The starting design was a 63-residue minibinder that lay with its second strand paired along a strand of the target, a DOMON-like domain-containing protein from Pseudomonadota. Structures and binding effects here are model predictions, and experiments might show something different.

Target: MPARLPACLSLQPHPANPATAVDAVAVSVDLGADGGLQLRYTLSHDGRLRIPPARPPGAADGLWAHTCCEVFVAVAGDTAYREFNFSPSGQWAVYDFADYRRRAPDTALPPPRVDSHDDGTALHLSATLPATALPAVPRGRLLMLGLSVVSEDADGALQYWALRHPTAQADFHDRRSFALALALPAATTREHA

Starting design: MKKLLDFVFIVLQPDENGEKLEPLGIALGGVESKEDAIKLVKDNLPELPKKTLEKIEKKIRES

Co-folded model of the target and the binder:
Amino acid sequence: MPARLPACLSLQPHPANPATAVDAVAVSVDLGADGGLQLRYTLSHDGRLRIPPARPPGAADGLWAHTCCEVFVAVAGDTAYREFNFSPSGQWAVYDFADYRRRAPDTALPPPRVDSHDDGTALHLSATLPATALPAVPRGRLLMLGLSVVSEDADGALQYWALRHPTAQADFHDRRSFALALALPAATTREHA
Amino acid sequence: MKKLLDFVFIVLQPDENGEKLEPLGIALGGVESKEDAIKLVKDNLPELPKKTLEKIEKKIRES
């Protein structure tokens, strides 16, 4: 099995947007045998979290304006990066950037799979990224992940959760927020002796 | 057959202003040696503070 991260990587709310309905956000990252990612977000809440209603699966823009789970991926040292947004609705978005907030042409990618469930005290969101949805990582390079969440409370106020907040206002695109470094074993390297 | 090594841990590093500690997660799967793990970090994250790199190296060697 690929390496597992600790059971709960805790995200921190940005101090400019103090926590309200959600008091804790945890993310687990698991590596698939094919080199993809399985992400599980848990948002512990007091019942005042606004959760987008289920919609037909598909791509959508503006998901971050409501409760939304996100991952940013970049090869370490490259200016390019990719943003994934996952809505509790089952909708998703993928955006390519050549540099900080500078859009690149979108690449046709296999869609992520998004499932979610609210049990009344926590929202659980699961996102599966196939290996071909990730940038190719050359041997000897690391994939950097930025893990983040936008939470919307019943009053419509947004809070921004990330591993690291390097700026006075929340900015998930700042590469210093990509604070998880991954090296994935290739399936072929595990098969060679 | 060589056993491959996995390293999963978090280190704390100072923020840009040196005022608080922030996490950096490290997950290195299927690495052939501790030396290879350290090389991956140093080659890919050269801008980390020297003390942070030393903490990572220590964590890898102590695993």
């Amino acid at each position: 099995m690929p390496a597992r991260l600790p059971a709960c990587l805790s995200l921190q709310p940005h101090p400019a947007n103090p926590a309200t309905a959600v008091d804790a956000v945890a993310v687990s990252v698991d590596l698939g045998a094919d080199g993809g990612l399985q992400l599980r977000y848990t948002l512990s809440h007091d019942g005042r979290l606004r959760i987008p209603p289920a919609r037909p699966p598909g791509a959508a823009d503006g998901l971050w304006a409501h409760t939304c789970c996100e991952v940013f991926v970049a090869v370490a040292g490259d200016t390019a990066y990719r943003e994934f947004n996952f809505s509790p609705s089952g909708q998703w978005a993928v955006y390519d950037f050549a540099d900080y907030r500078r859009r690149a042409p979108d690449t046709a990618l296999p869609p992520p799979r998004v499932d979610s469930h609210d049990d009344g005290t926590a929202l659980h969101l699961s996102a599966t990224l196939p290996a071909t949805a990730l940038p190719a990582v050359p041997r000897g390079r690391l994939l950097m992940l930025g893990l983040s969440v936008v939470s919307e409370d019943a009053d419509g106020a947004l809070q921004y959760w990330a591993l690291r907040h390097p700026t006075a206002q929340a900015d998930f695109h700042d590469r210093r927020s990509f604070a998880l470094a991954l090296a994935l074993p290739a399936a072929t390297t595990r098969e060679h002796a | 057959m060589k056993k491959l090594l996995d390293f999963v841990f978090i280190v704390l590093q100072p923020d840009e202003n040196g005022e608080k500690l922030e996490p950096l997660g490290i997950a290195l799967g299927g690495v052939e040696s501790k030396e290879d793990a350290i090389k991956l970090v140093k080659d890919n994250l050269p801008e980390l503070p020297k003390k942070t790199l030393e903490k990572i190296e220590k964590k890898i060697r102590e695993s």

Binder G25, A27 and G29 made backbone hydrogen bonds with target A179, A181 and A183. The binder's first strand lay against the target's N-terminal segment, and its helix met target G140 to L142. Each mutant was compared with the parent sequence, the best design up to that point. All mutations refer to the binder.

## E22L+L24G

On the second strand, E22 formed a salt bridge with target R164, and L24 rested on target A179. Predicted affinity fell sharply. L22 and G24 hardly reached the target, and a new hydrogen bond from binder Q13 to target R164 apparently could not replace the lost charge pair and packing.

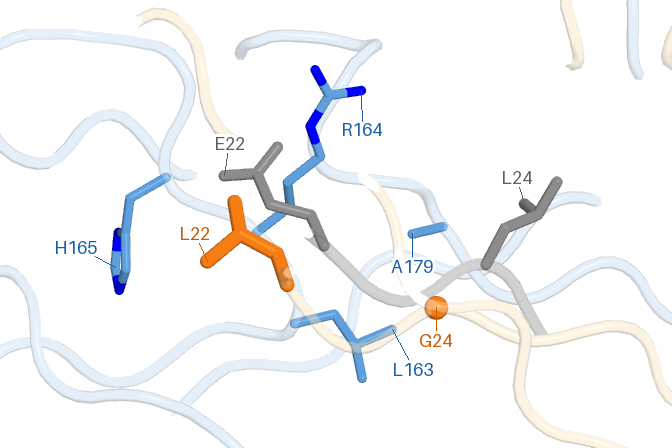
E22L+L24G near target R164 and A179, with old side chains gray, new ones orange and target residues blue. The close-ups each come from a single predicted structure, whose polar contacts are dashed; the text counts only contacts that most of the models share.

## L24I+G25I

L24 lay against target A179, while G25 offered only backbone hydrogen bonds. Predicted affinity was higher, and this mutant became the parent sequence. I24 made only light contact, but I25 kept the strand pairing and reached target L9, L163 and L180. The pose shifted, bringing binder L4 and L5 onto target A3, and binder L5 onto target L31. Added hydrophobic burial may have helped, though neither mutation was tested alone.

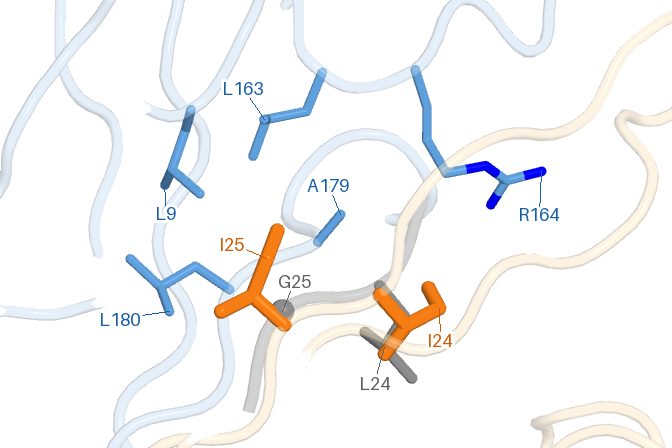
L24I+G25I with target L9, L163, A179 and L180.

## K20N+E22D+P23V

Loop residue K20 had no lasting contact, E22 paired with target R164, and P23 grazed target L163, R164 and A179. This mutant had much lower predicted affinity. The pose moved, D22 lost the salt bridge, and N20 and V23 offered little contact. The missing charge pair was a plausible contributor.

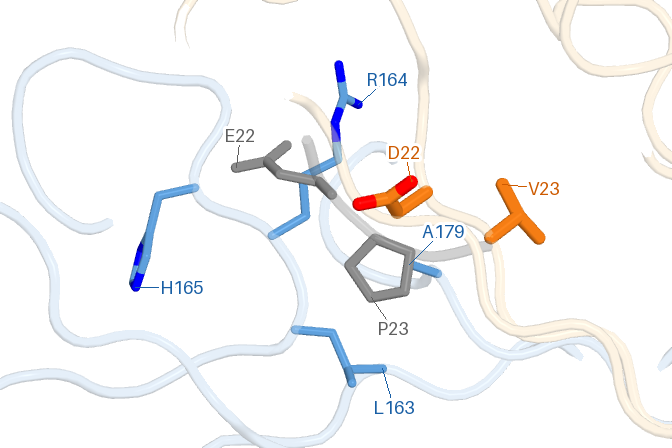
E22D+P23V beside target L163, R164 and H165.

## V8N+I25G

V8, on the first strand, touched target L5 and P6, and I25 sat among target L9, L163 and L180. Predicted affinity dropped. N8 hydrogen-bonded to the backbone of target R4 and L5, while G25 retained only the strand pairing. Both mutations removed hydrophobic surface, so either could have been responsible.

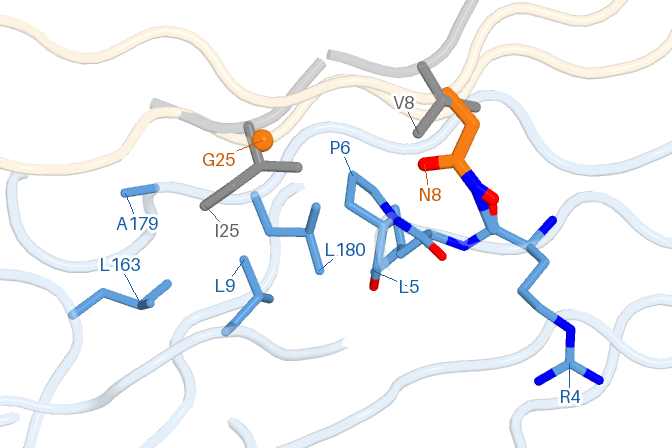
V8N+I25G with target R4, L5, P6, L9 and L180.

## G29E+L45F

G29 made a backbone hydrogen bond with target A183, and loop residue L45 touched target L142 and M144. The result was far lower predicted affinity. F45 additionally reached target A181, but E29 lost the hydrogen bond and the pose shifted. The larger side chains may have fitted poorly.

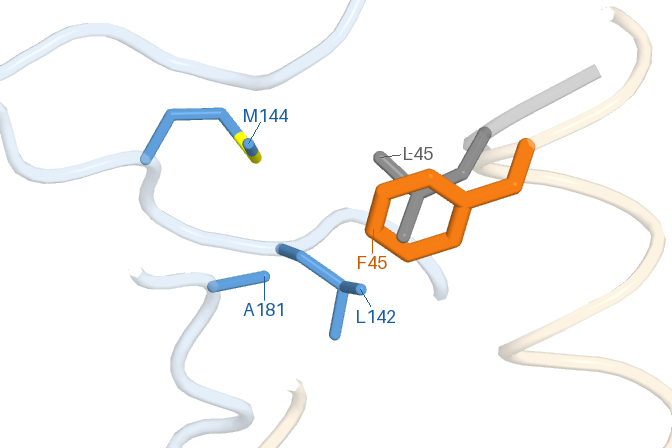
L45F against target L142, M144 and A181.

## E22D+I25V

E22 paired with target R164, and I25 contacted target L9, L163 and L180. With both side chains shortened, predicted affinity was lower. D22 kept the salt bridge this time, while V25 no longer reached target L163. The pose shifted and binder L4 and L5 lost their contacts, so the cost may have come from the overall fit.

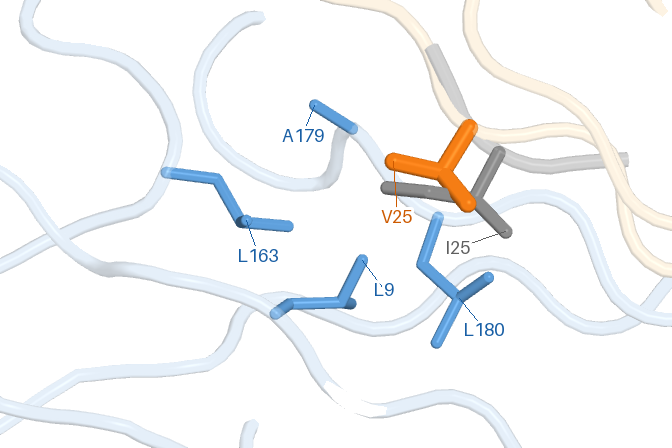
I25V among target L9, L163 and L180.

## Q13E+E22W+G30L

Q13 skimmed target R164, E22 formed a salt bridge with it, and G30 brushed target P185. Predicted affinity went down steeply. E13 found no stable partner and L30 added little. W22 lay against target Q12, R164 and H165, but its ring probably could not substitute for a negative charge beside the arginine.

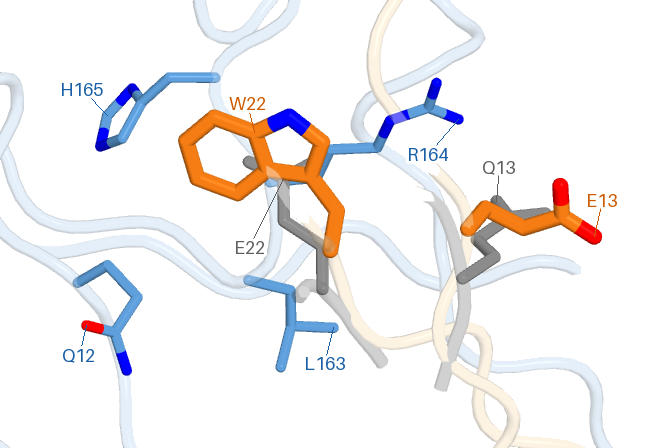
Q13E+E22W near target Q12, R164 and H165.

## V8A+E16M+L28A

V8 contacted target L5 and P6, loop residue E16 formed a salt bridge with target R176, and L28 touched target A183. Predicted affinity was much lower. A8 retained only target P6, while M16 and A28 scarcely met their partners. Reduced packing and the lost charge pair may both have mattered.

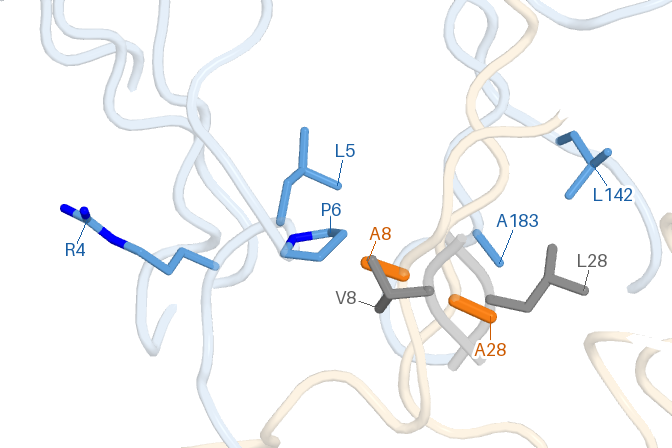
V8A+L28A with target L5, P6, L142 and A183.

## I10E+I25G+G29P

I10 grazed target L9, I25 contacted target L9, L163 and L180, and G29 hydrogen-bonded to target A183. Predicted affinity rose, making this the new parent sequence. E10 settled against target L9, and G25 kept its backbone bonds. P29, which has no amide hydrogen to donate, gave up the hydrogen bond but rested on target L5 and A183.

In the shifted pose, binder L4 and L5 lost their contacts, while binder D6, V8 and A27 gained target R4, A7 and L182, respectively. Proline may have favored this arrangement, in which a large side chain at position 25 was evidently dispensable.

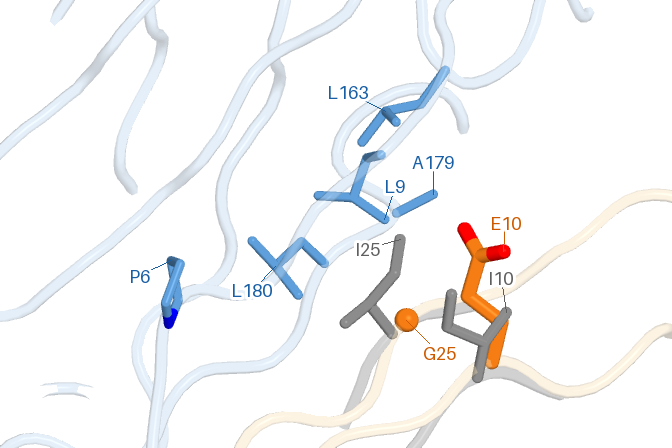
I10E+I25G with target P6, L9, L163 and L180.

## P23L+N44M+L45Y

P23 lightly touched target L163, R164 and A179, and L45 lay on target M144. N44, in the helix, hydrogen-bonded to target R141 and to the backbone of target G140 and L142. Predicted affinity was far lower, and the binder could not be placed reliably. New contacts were therefore unknown, although methionine could not have reproduced the asparagine's hydrogen bonds.

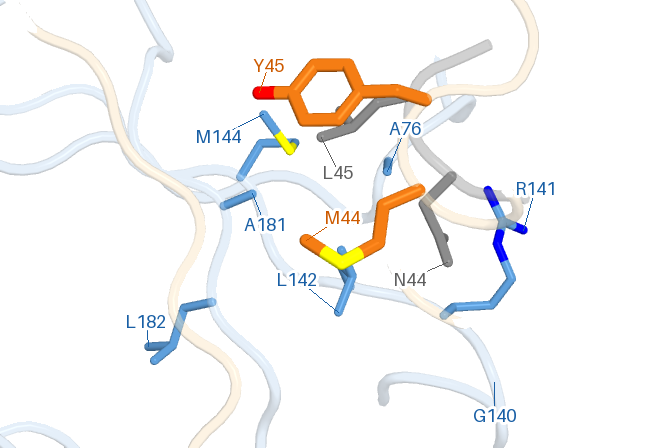
N44M+L45Y laid onto the parent sequence's pose, near target G140, R141, L142 and M144.

## E16K+E22L

E16 and E22 formed salt bridges with target R176 and R164, respectively. Replacing both lowered predicted affinity greatly. Neither new residue held a contact, and the pose moved. Lysine was probably repelled by the arginine, and leucine offered no charge to pair.

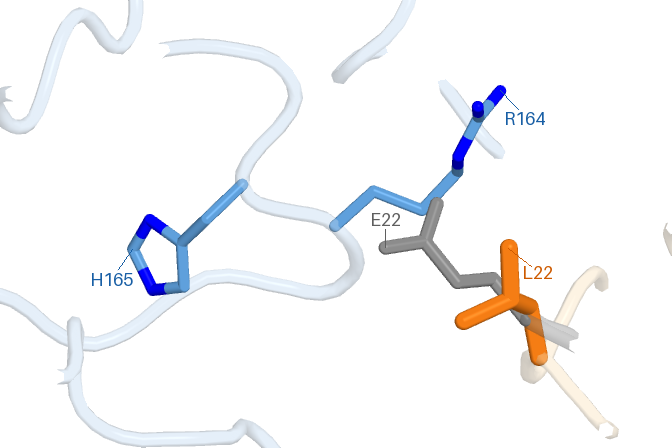
E22L beside target R164 and H165.

## E10I+Q13H

On the first strand, E10 lay against target L9 and Q13 brushed target R164. Predicted affinity declined. I10 still touched target L9, H13 had no lasting partner, and binder D6 lost its packing against target R4. These modest changes did not clearly explain the result.

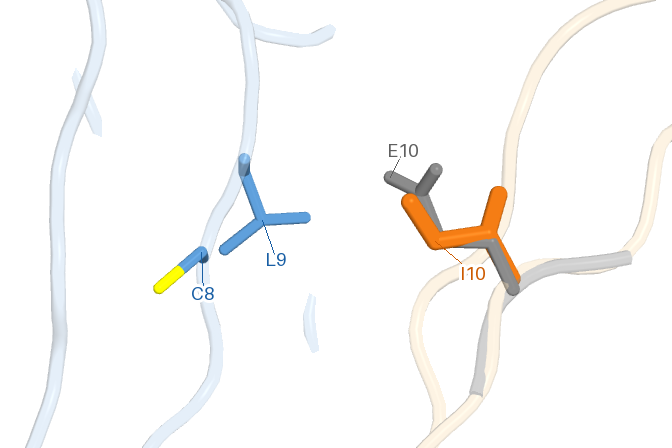
E10I next to target C8 and L9.

## D6E+N44E

D6, on the first strand, formed a salt bridge with target R4, and N44 hydrogen-bonded to target G140, R141 and L142. A large fall in predicted affinity followed. E44 gained a salt bridge with target R141 but lost the bond to target G140. E6 disengaged, and binder E16 lost its bridge to target R176. Side-chain length and hydrogen-bond geometry seemed to matter alongside charge.

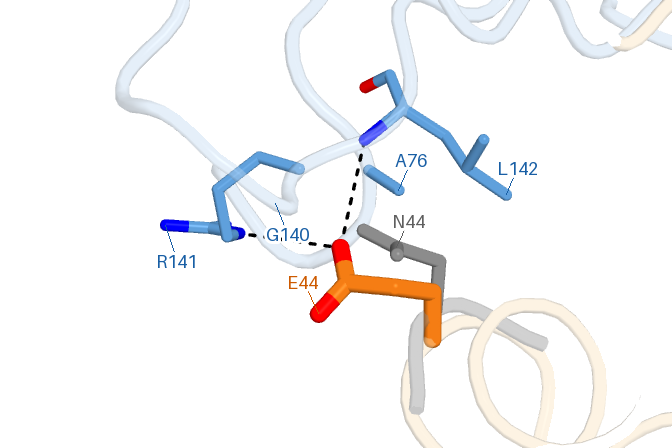
N44E with target A76, G140, R141 and L142.

## L28I+P29I+L45E

L28 touched target L142, P29 touched target L5 and A183, and L45 touched target M144. Predicted affinity came out far lower, with no dependable placement of the binder. A charge beside the methionine, or the reshaped strand end, may have disrupted this hydrophobic region.

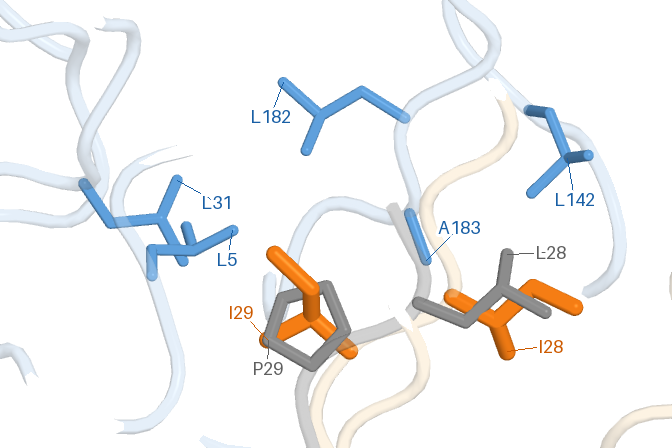
L28I+P29I laid onto the parent sequence's pose, near target L5, L142, L182 and A183.

## K3E+V8N

Loop residue K3 had no persistent contact, whereas V8 lay against target R4, L5 and A7. This mutant's predicted affinity was lower. E3 also stayed clear of the target, and N8 touched target L5 and P6. Both mutants carrying V8N lost ground, suggesting a preference for a nonpolar residue there.

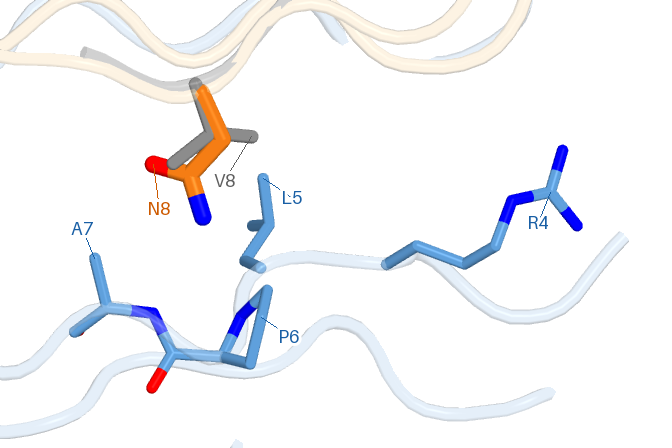
V8N beside target R4, L5, P6 and A7.

## The final design

The best design came from L24I+G25I followed by I10E+I25G+G29P, a net change of I10E+L24I+G29P. Its predicted affinity was much higher than the starting design's, and its interface was modelled with confidence.

Final design: MKKLLDFVFEVLQPDENGEKLEPIGIALPGVESKEDAIKLVKDNLPELPKKTLEKIEKKIRES

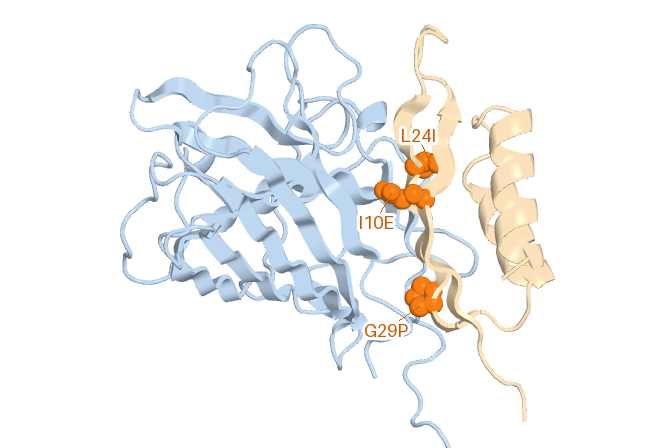
The final complex, with the target pale blue, the binder pale orange and side chains that differ from the start as orange spheres.

The predictions favored a binder strand paired through positions 25 and 27 with target A179, A181 and A183, with glycine sufficient at 25. Around it, they favored acidic binder residues D6, E16 and E22 facing target R4, R176 and R164, and an asparagine at 44 bonding to the target's G140 to L142 loop. Moderately sized nonpolar binder residues supplied the packing: V8 and P29 on target L5, I24 on target A179, L28 and L40 on target L142, and L45 on target M144. Binder E10 suited the spot beside target L9.

The changes to avoid were removing the acidic charges, making position 8 polar or smaller, replacing N44, and putting an aromatic or charged residue at 45. Because the mutations came in groups, these single-position preferences remain inferences.